Reading an antibody interface on a cupin-domain protein, one trial at a time

The target is a cupin domain-containing protein from the Bacteroidota/Chlorobiota group; cupins are small proteins built around a barrel of beta strands. The binder is an antibody Fv, the paired heavy and light variable domains.

Target sequence: MNTTISETKTPNLKVSKKGNTFKILEVTAETDALMPPHLSTNEAVVIVQEGDAVLEINGTTNHLTQNDVFVVPAATAHTLSIKSKFKAVVIMELDSQIEFVN

Starting binder, heavy then light chain: VH: EVQLQQSGAELVKPGASVKLSCTSSGFDLKNYLAQWVKQRPEEGLEWIGRIDPDTRLTKYDPKFQGKATITVDTSSNTAYLQLNSLTSEDTALYYCTRYDLLSFPGKEYWGQGTLVTVSA VL: DIQMTQSPASLSASVGETVTITCRASGNINNKLSWFQQKQGKSPQLLVYSARFLADGVPSRFSGSGSGTQYSLKINSLQPEDFGTYYCQHYDPNTRTFGGGTKLEIK

Backbone model:
Amino acid sequence: MNTTISETKTPNLKVSKKGNTFKILEVTAETDALMPPHLSTNEAVVIVQEGDAVLEINGTTNHLTQNDVFVVPAATAHTLSIKSKFKAVVIMELDSQIEFVN
Amino acid sequence: EVQLQQSGAELVKPGASVKLSCTSSGFDLKNYLAQWVKQRPEEGLEWIGRIDPDTRLTKYDPKFQGKATITVDTSSNTAYLQLNSLTSEDTALYYCTRYDLLSFPGKEYWGQGTLVTVSA
Amino acid sequence: DIQMTQSPASLSASVGETVTITCRASGNINNKLSWFQQKQGKSPQLLVYSARFLADGVPSRFSGSGSGTQYSLKINSLQPEDFGTYYCQHYDPNTRTFGGGTKLEIK
């Protein structure tokens, strides 16, 4: 056993529903969770159900709150910083993948 | 390491049917699609189709409509490929795959393949 | 329907060389392309998805590139374990279409 560095808590993702063309992910997170730089390979639609988060993309800061809808462009790096207990659904193509950016 | 275990080789007569199986453990039904791929000797890979094990929704390549039927038994985490009205064109190695819908980075698992030989 | 044309059909190279395999689609596939490696007697393994992203566990000497109808897989500093057959695959929600394959022989 080595390092004692605490990791920043990340949001939890799961597949909630699938269709023939799309999948719907459920995203849940505690306050102060961080999704570090990442992208989805295809467009993703984010619909906030609870709480607040900040989505940074292309140098722009986007505050997301309940009932907001945000379209993340394909293959575009962004971060998600959770400001309060958070829940969202994310709709993307069935074959879309999430990749962390180094 | 996650592995897909396919059923053993089949030797069958023309006109018969065959049902191949592919079993795994550790997959959540909501997180994957089960797929089948054909490979004939000296030929490339051909996608047959897929099933969503949670909803049972299927998609097939048009070339396999009527030839292939994909099903799943979720209690045993097993996907099946049934091939009907076998001919010599059906002699091939058949792979099952699992496409993971939530891996980071992307992941696709392949079974070891099942050889089907159609011989009179 | 999208047709995938892969070239070359076969390729010989020495350990340490850099090789490039190409795949052409009959229409724009918007980076919905994977690369697979199949070693003799083994099942295919995913190398690259969405044209440029490495699958889990794939060494960084592999890279994918391209856009529109033209795509490439590059293997830097070829290793003995890279011998085998490589396939591109176009994918979408309705179907998947493989290229004809490239047999890579290492000499």

Binder residues carry the prefix H: or L:, numbered sequentially along each chain; target residues are called the target's. The structures and the outcomes below all come from computation, and none has been measured.

The site combines strands and loops. The target's K14, K17, K18 and K23 make one part basic, while D95, E93 and E99 make another acidic. Between them lie greasy residues such as L13, L25, I98 and F100. At the start, H:D52 pairs with K18, L:K32 with E93 and L:R96 with D95, while H:L102 and H:F104 cover greasy surface. Each trial modifies the running best, the most favored design so far.

1. What happens when H:Y32T in CDR-H1 joins H:Y99R in CDR-H3? H:Y32 makes a backbone hydrogen bond to the target's K18. H:Y99 packs on D95, and its side chain bonds to D95's backbone and to Q97. The pair is predicted to strengthen binding, and both replacements are carried forward. H:R99 now forms a salt bridge with D95, though the Q97 bond goes and H:T32 has only slight contact with K18. The likely gain is positive charge beside an acid, but the two effects cannot be separated.

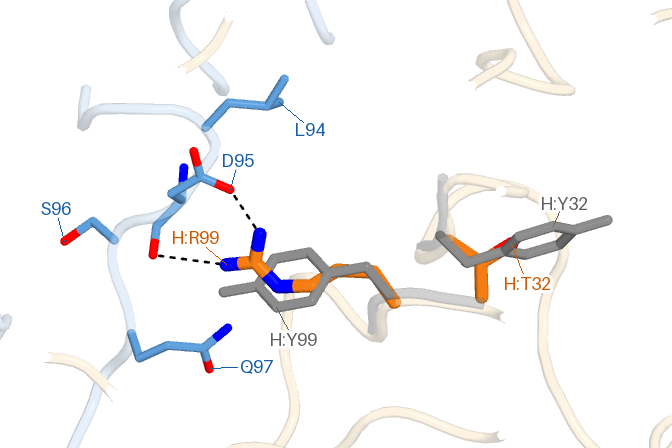
H:Y99R and H:Y32T near the target's D95 and Q97, with old side chains gray, new ones orange and target residues blue. Only one of the repeated predictions is pictured each time, with dashes for its possible hydrogen bonds; some don't hold up in repeat predictions, and the text doesn't count them.

2. Does H:99 need its charge? H:R99I swaps the arginine that holds D95 for a greasy side chain, and L:D92S trims a CDR-L3 residue lying only lightly against D95. The modelled interface deteriorates, so the running best stands. H:I99 keeps no steady contact, while L:S92 touches D95 as lightly as before. Isoleucine probably fails here because it can offer D95 neither charge nor a hydrogen bond.

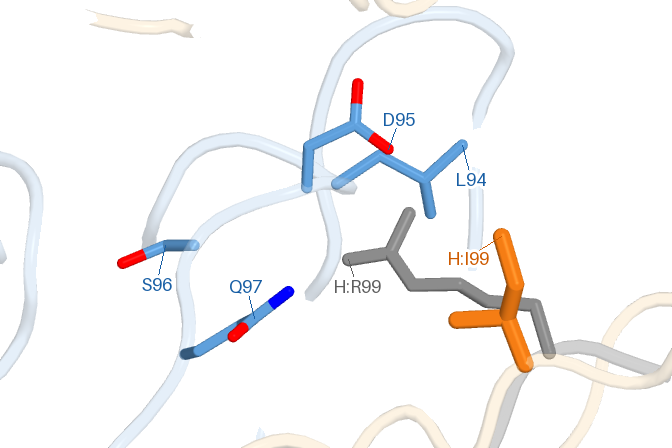
H:R99I beside the target's D95 and Q97.

3. Suppose H:R99I is paired instead with L:P93S, in CDR-L3, where the proline packs on the target's T21. Is the result any different? This pair is expected to hurt badly, and it is dropped. H:I99 again loses its hold on D95, yet L:S93 still packs on T21. Since the previous trial shares H:R99I and fares less poorly, L:P93S looks the costlier partner, though the contacts do not show why.

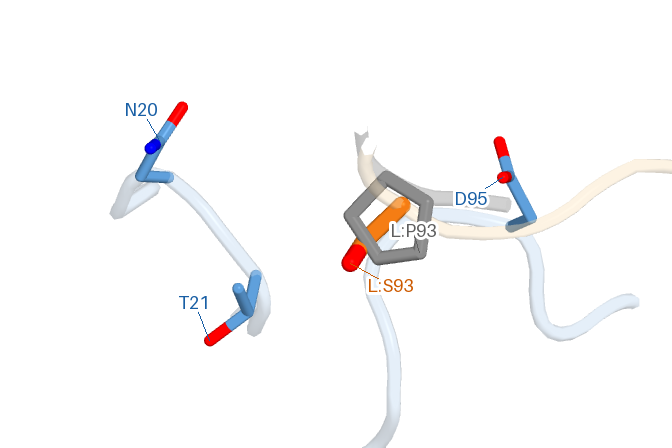
L:P93S near the target's T21 and D95.

4. Could tyrosine return at H:99 if L:49 changes too? H:R99Y gives up the salt bridge with D95. L:Y49F, in the light-chain framework, removes the hydroxyl from a residue that packs on the target's Q97 and hydrogen-bonds to E99. The pair is predicted to bind worse and is not kept. H:Y99 bonds to Q97 and to D95's backbone, and L:F49 packs on T41 and Q97, but the bond to E99 is gone. Lost charge and lost polarity are both plausible causes.

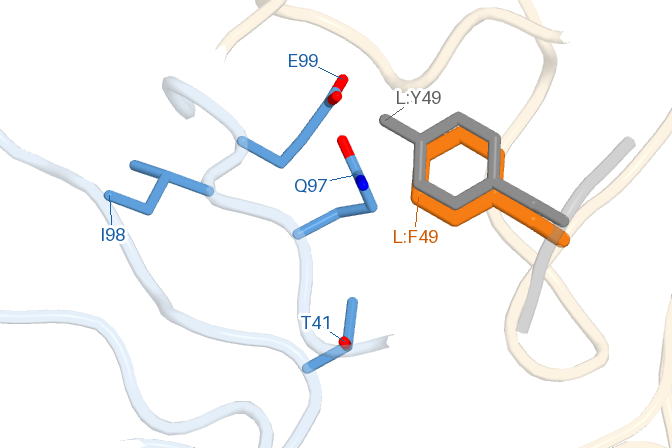
L:Y49F near the target's T41, Q97 and E99.

5. What of CDR-H1, where H:N31 grazes the target's V15 and K18, and H:T32 grazes K18? H:N31D adds a negative charge near that lysine, and H:T32Y restores the starting tyrosine. Binding is predicted to weaken, and the running best is unchanged. Both new residues still only graze the target, even as H:L29 regains a backbone bond to K18 and H:L57 packs on G19 and N20. These contacts do not explain the loss.

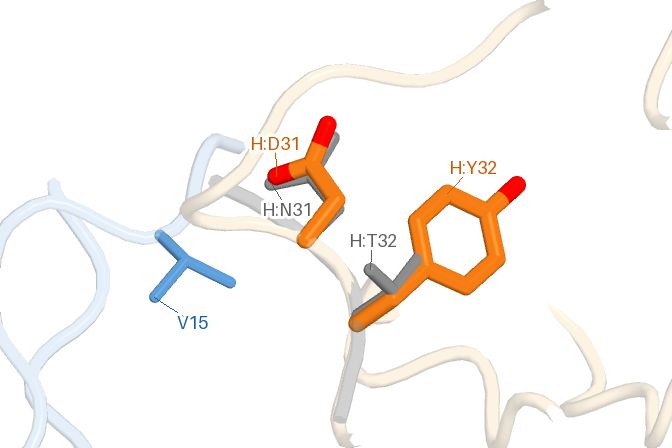
H:N31D and H:T32Y near the target's V15.

6. How much does an aromatic ring matter at H:104? H:F104 in CDR-H3 packs on the target's I98 and F100, and H:F104L makes it smaller. Alongside it, L:Y91H alters a CDR-L3 tyrosine that packs on D95. The modelled interface deteriorates sharply, and neither replacement stays. H:L104 has no steady contact, and L:H91 only skims D95. A smaller, non-aromatic side chain probably covers the greasy patch less well, though L:Y91H may share the blame.

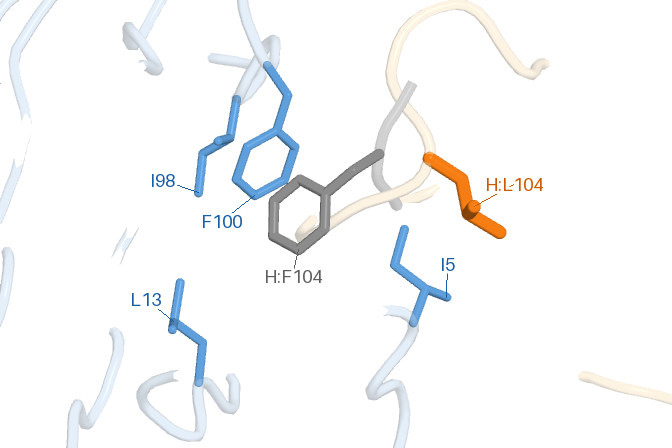
H:F104L near the target's L13, I98 and F100.

7. Would a greasy residue at H:31 make more of V15? H:N31L tests that, while L:R96Y replaces the CDR-L3 arginine that forms a salt bridge with the target's D95. Together they are predicted to weaken binding greatly, so the running best holds. H:L31 does pack on V15, and H:L57 on N20, but L:Y96 has only a hydrogen bond to D95. Losing the positive charge there is a likely part of the cost.

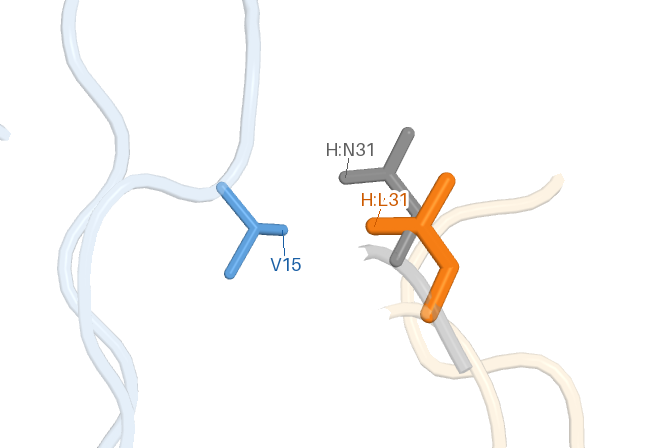
H:N31L near the target's V15.

8. Can a larger aromatic serve at L:49? L:Y49W replaces the tyrosine that packs on Q97 and bonds to E99, and H:S103V greases a CDR-H3 residue that brushes Q97 and I98. The trial is expected to hurt, and it is set aside. L:W49 packs on D95 and Q97 and bonds to D95's backbone, but no longer reaches E99; H:V103 brushes only I98. The missing polar contact with E99 may matter.

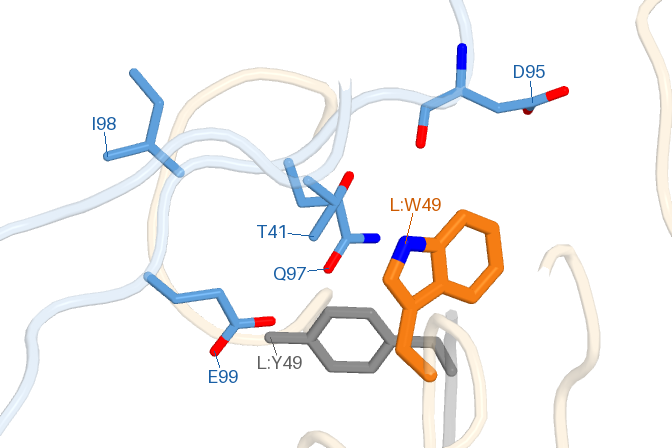
L:Y49W near the target's D95, Q97 and E99.

9. Is lysine as good as arginine at L:96, given the same charge? L:R96K asks this of the salt bridge with D95, while L:S50D adds a negative charge in CDR-L2, where the serine packs on the target's T41. This version is predicted to bind worse and goes no further. Yet L:K96 keeps the salt bridge and L:D50 still packs on T41. The listed contacts therefore leave the loss unexplained.

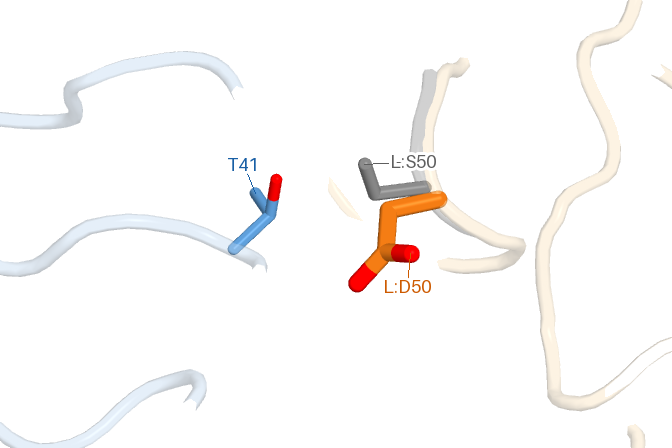
L:S50D near the target's T41.

10. What if H:30, whose backbone bonds to the target's K18, becomes aromatic? H:K30F does this in CDR-H1, and L:R96Y again removes the arginine facing D95. The modelled interface deteriorates, and the running best remains. H:F30 keeps the backbone bond but gains no packing, while L:Y96 again offers D95 a hydrogen bond without a charge. That missing charge is the likelier problem.

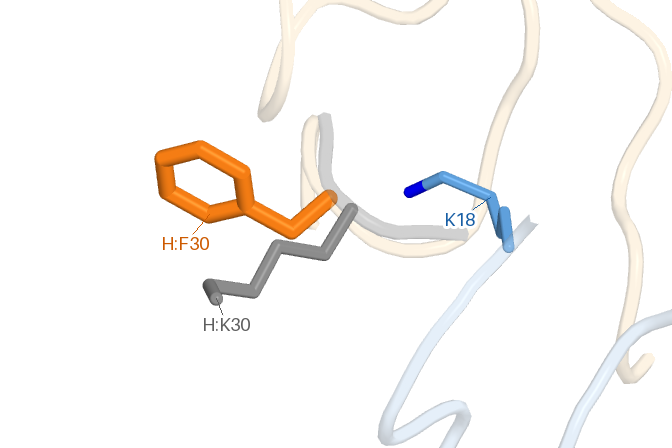
H:K30F near the target's K18.

11. How does the site take two trimmed side chains? H:K59S shortens a CDR-H2 lysine that packs on the target's N20, and H:R99G strips away the side chain that holds D95. Binding is predicted to weaken greatly, and both are rejected. Neither new residue is placed reliably by the model, so its contacts cannot be read. Glycine, having no side chain, certainly cannot supply arginine's charge.

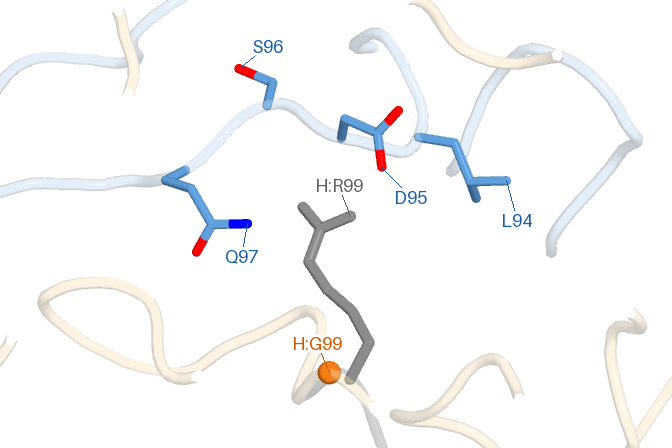
H:R99G near the target's D95 and Q97.

12. Might histidine stand in for H:R99 on D95? H:R99H is tried with H:F104L, which again shrinks the ring over I98 and F100. The pair is expected to hurt and is discarded. This time H:L104 does keep its packing on I98 and F100, and H:H99 hydrogen-bonds to D95 without a salt bridge. Histidine's weaker positive charge is a reasonable suspect.

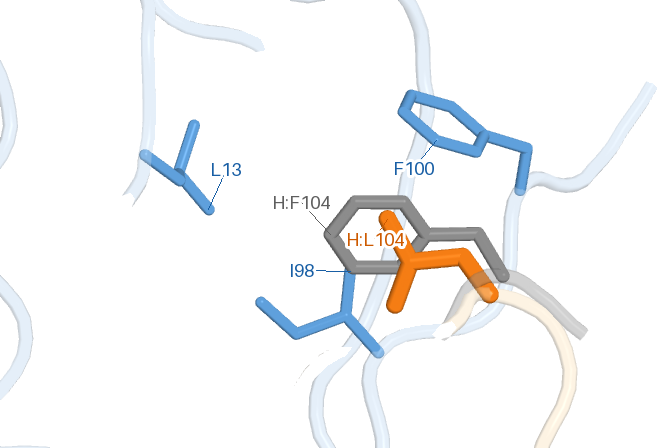
H:F104L near the target's L13, I98 and F100.

13. Now H:30 turns greasy without a ring: what does H:K30M do where the lysine's backbone bonds to K18? With it comes L:K32R, in CDR-L1, where lysine forms a salt bridge with the target's E93. The modelled interface improves, and both replacements join the running best. H:M30 keeps its backbone bond and now packs on V15 and S16, while L:R32 retains the salt bridge. The added greasy contact with V15 probably helps, but L:K32R may contribute too.

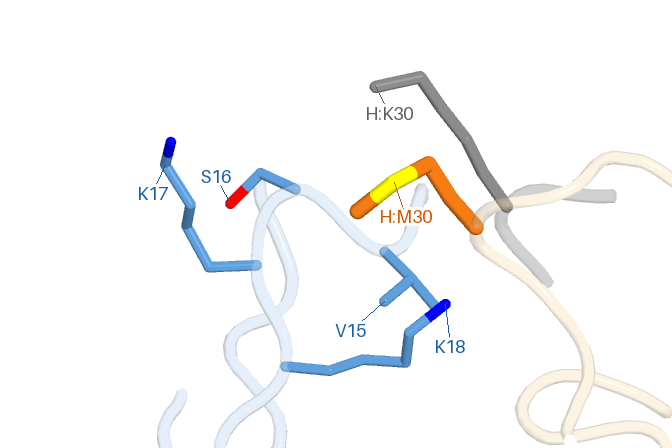
H:K30M near the target's V15, S16 and K18.

14. What about a positive charge at L:49? L:Y49K replaces the tyrosine that packs on Q97 and bonds to E99, and H:G106A adds a methyl group in CDR-H3, where glycine just meets Q97. The pair is predicted to bind better, and both are carried forward. L:K49 packs on Q97 and bonds to D95's backbone, and H:S103 gains a backbone bond to Q97. Some contacts vanish, including H:L102's packing on V15. Positive charge near D95 and E99 is the likeliest benefit, though H:G106A is not isolated.

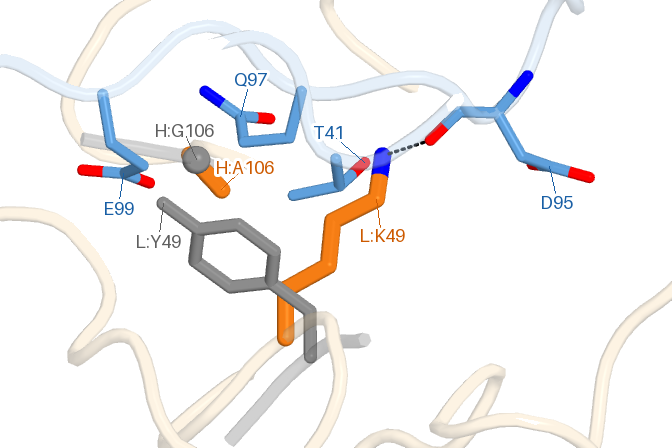
L:Y49K and H:G106A near the target's D95, Q97 and E99.

15. Is there room for bigger rings? H:L102F enlarges a CDR-H3 leucine that packs on the target's L13, K14 and L25, and L:F53W enlarges a CDR-L2 phenylalanine on L39, T41 and E99. Binding is predicted to weaken greatly, so neither is kept. The model places neither new side chain with confidence. Excess size is a possible cause.

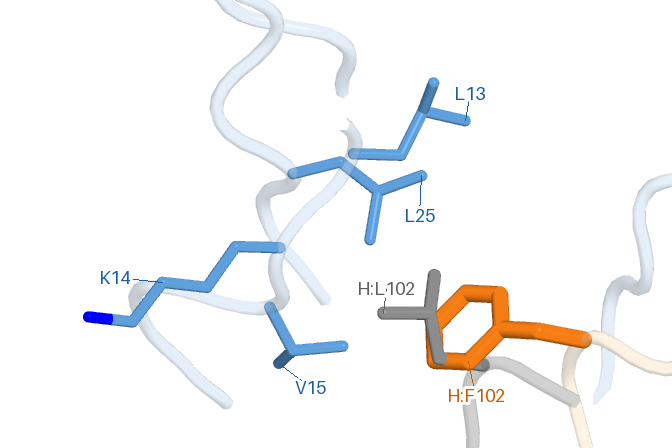
H:L102F near the target's L13, K14 and L25.

16. Finally, can the end of CDR-H3 be rebuilt? H:P105L and H:A106P alter neighbors that sit lightly against Q97 and E99. The modelled interface deteriorates, and the running best stays put. H:P106 now packs on Q97, H:L102 on V15, and H:F104 on L13 and M35. With so much packing gained, the contacts do not account for the loss.

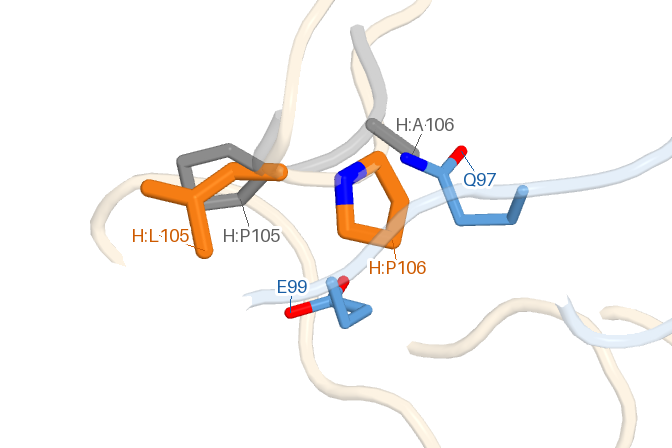
H:P105L and H:A106P near the target's Q97 and E99.

The overall best is therefore the design from trial 14, predicted to bind far better than the start. It carries H:K30M, H:Y32T, H:Y99R, H:G106A, L:K32R and L:Y49K.

Best design, heavy then light chain: VH: EVQLQQSGAELVKPGASVKLSCTSSGFDLMNTLAQWVKQRPEEGLEWIGRIDPDTRLTKYDPKFQGKATITVDTSSNTAYLQLNSLTSEDTALYYCTRRDLLSFPAKEYWGQGTLVTVSA VL: DIQMTQSPASLSASVGETVTITCRASGNINNRLSWFQQKQGKSPQLLVKSARFLADGVPSRFSGSGSGTQYSLKINSLQPEDFGTYYCQHYDPNTRTFGGGTKLEIK

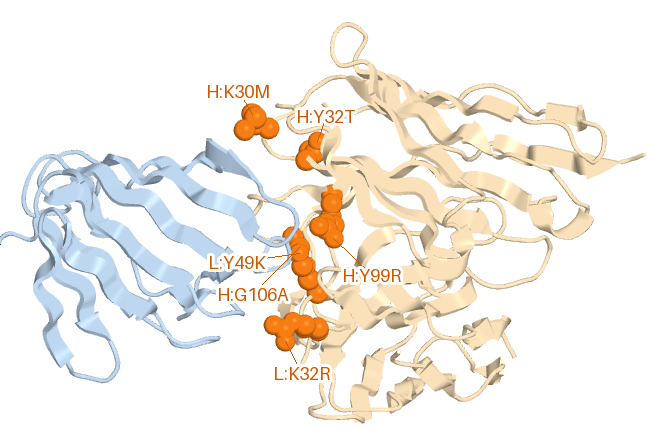
The whole complex, target pale blue and binder pale orange, with the side chains that differ from the start as orange spheres.

What does this target want from a binder? The predictions favor positive charge facing its acidic edge: arginine at H:99 and L:96 for D95, arginine at L:32 for E93, and lysine at L:49 near D95 and E99. At H:99, tyrosine, isoleucine, glycine and histidine all accompany losses; at L:49, phenylalanine and tryptophan do. L:R96 is best left alone, since even lysine appears in a losing pair.

On the greasy surface, they favor phenylalanine at H:104, leucine at H:102 and phenylalanine at L:53. In CDR-H1, methionine at H:30 suits V15 better than phenylalanine does, and asparagine at H:31 and threonine at H:32 are worth keeping. H:D52, never varied, still pairs with K18.

Avoid removing charge opposite D95, shrinking H:F104 or enlarging H:L102 and L:F53. Hold each lesson with some doubt, because every replacement was tested alongside another. Contact counting is no safe guide either: several losing designs gained contacts.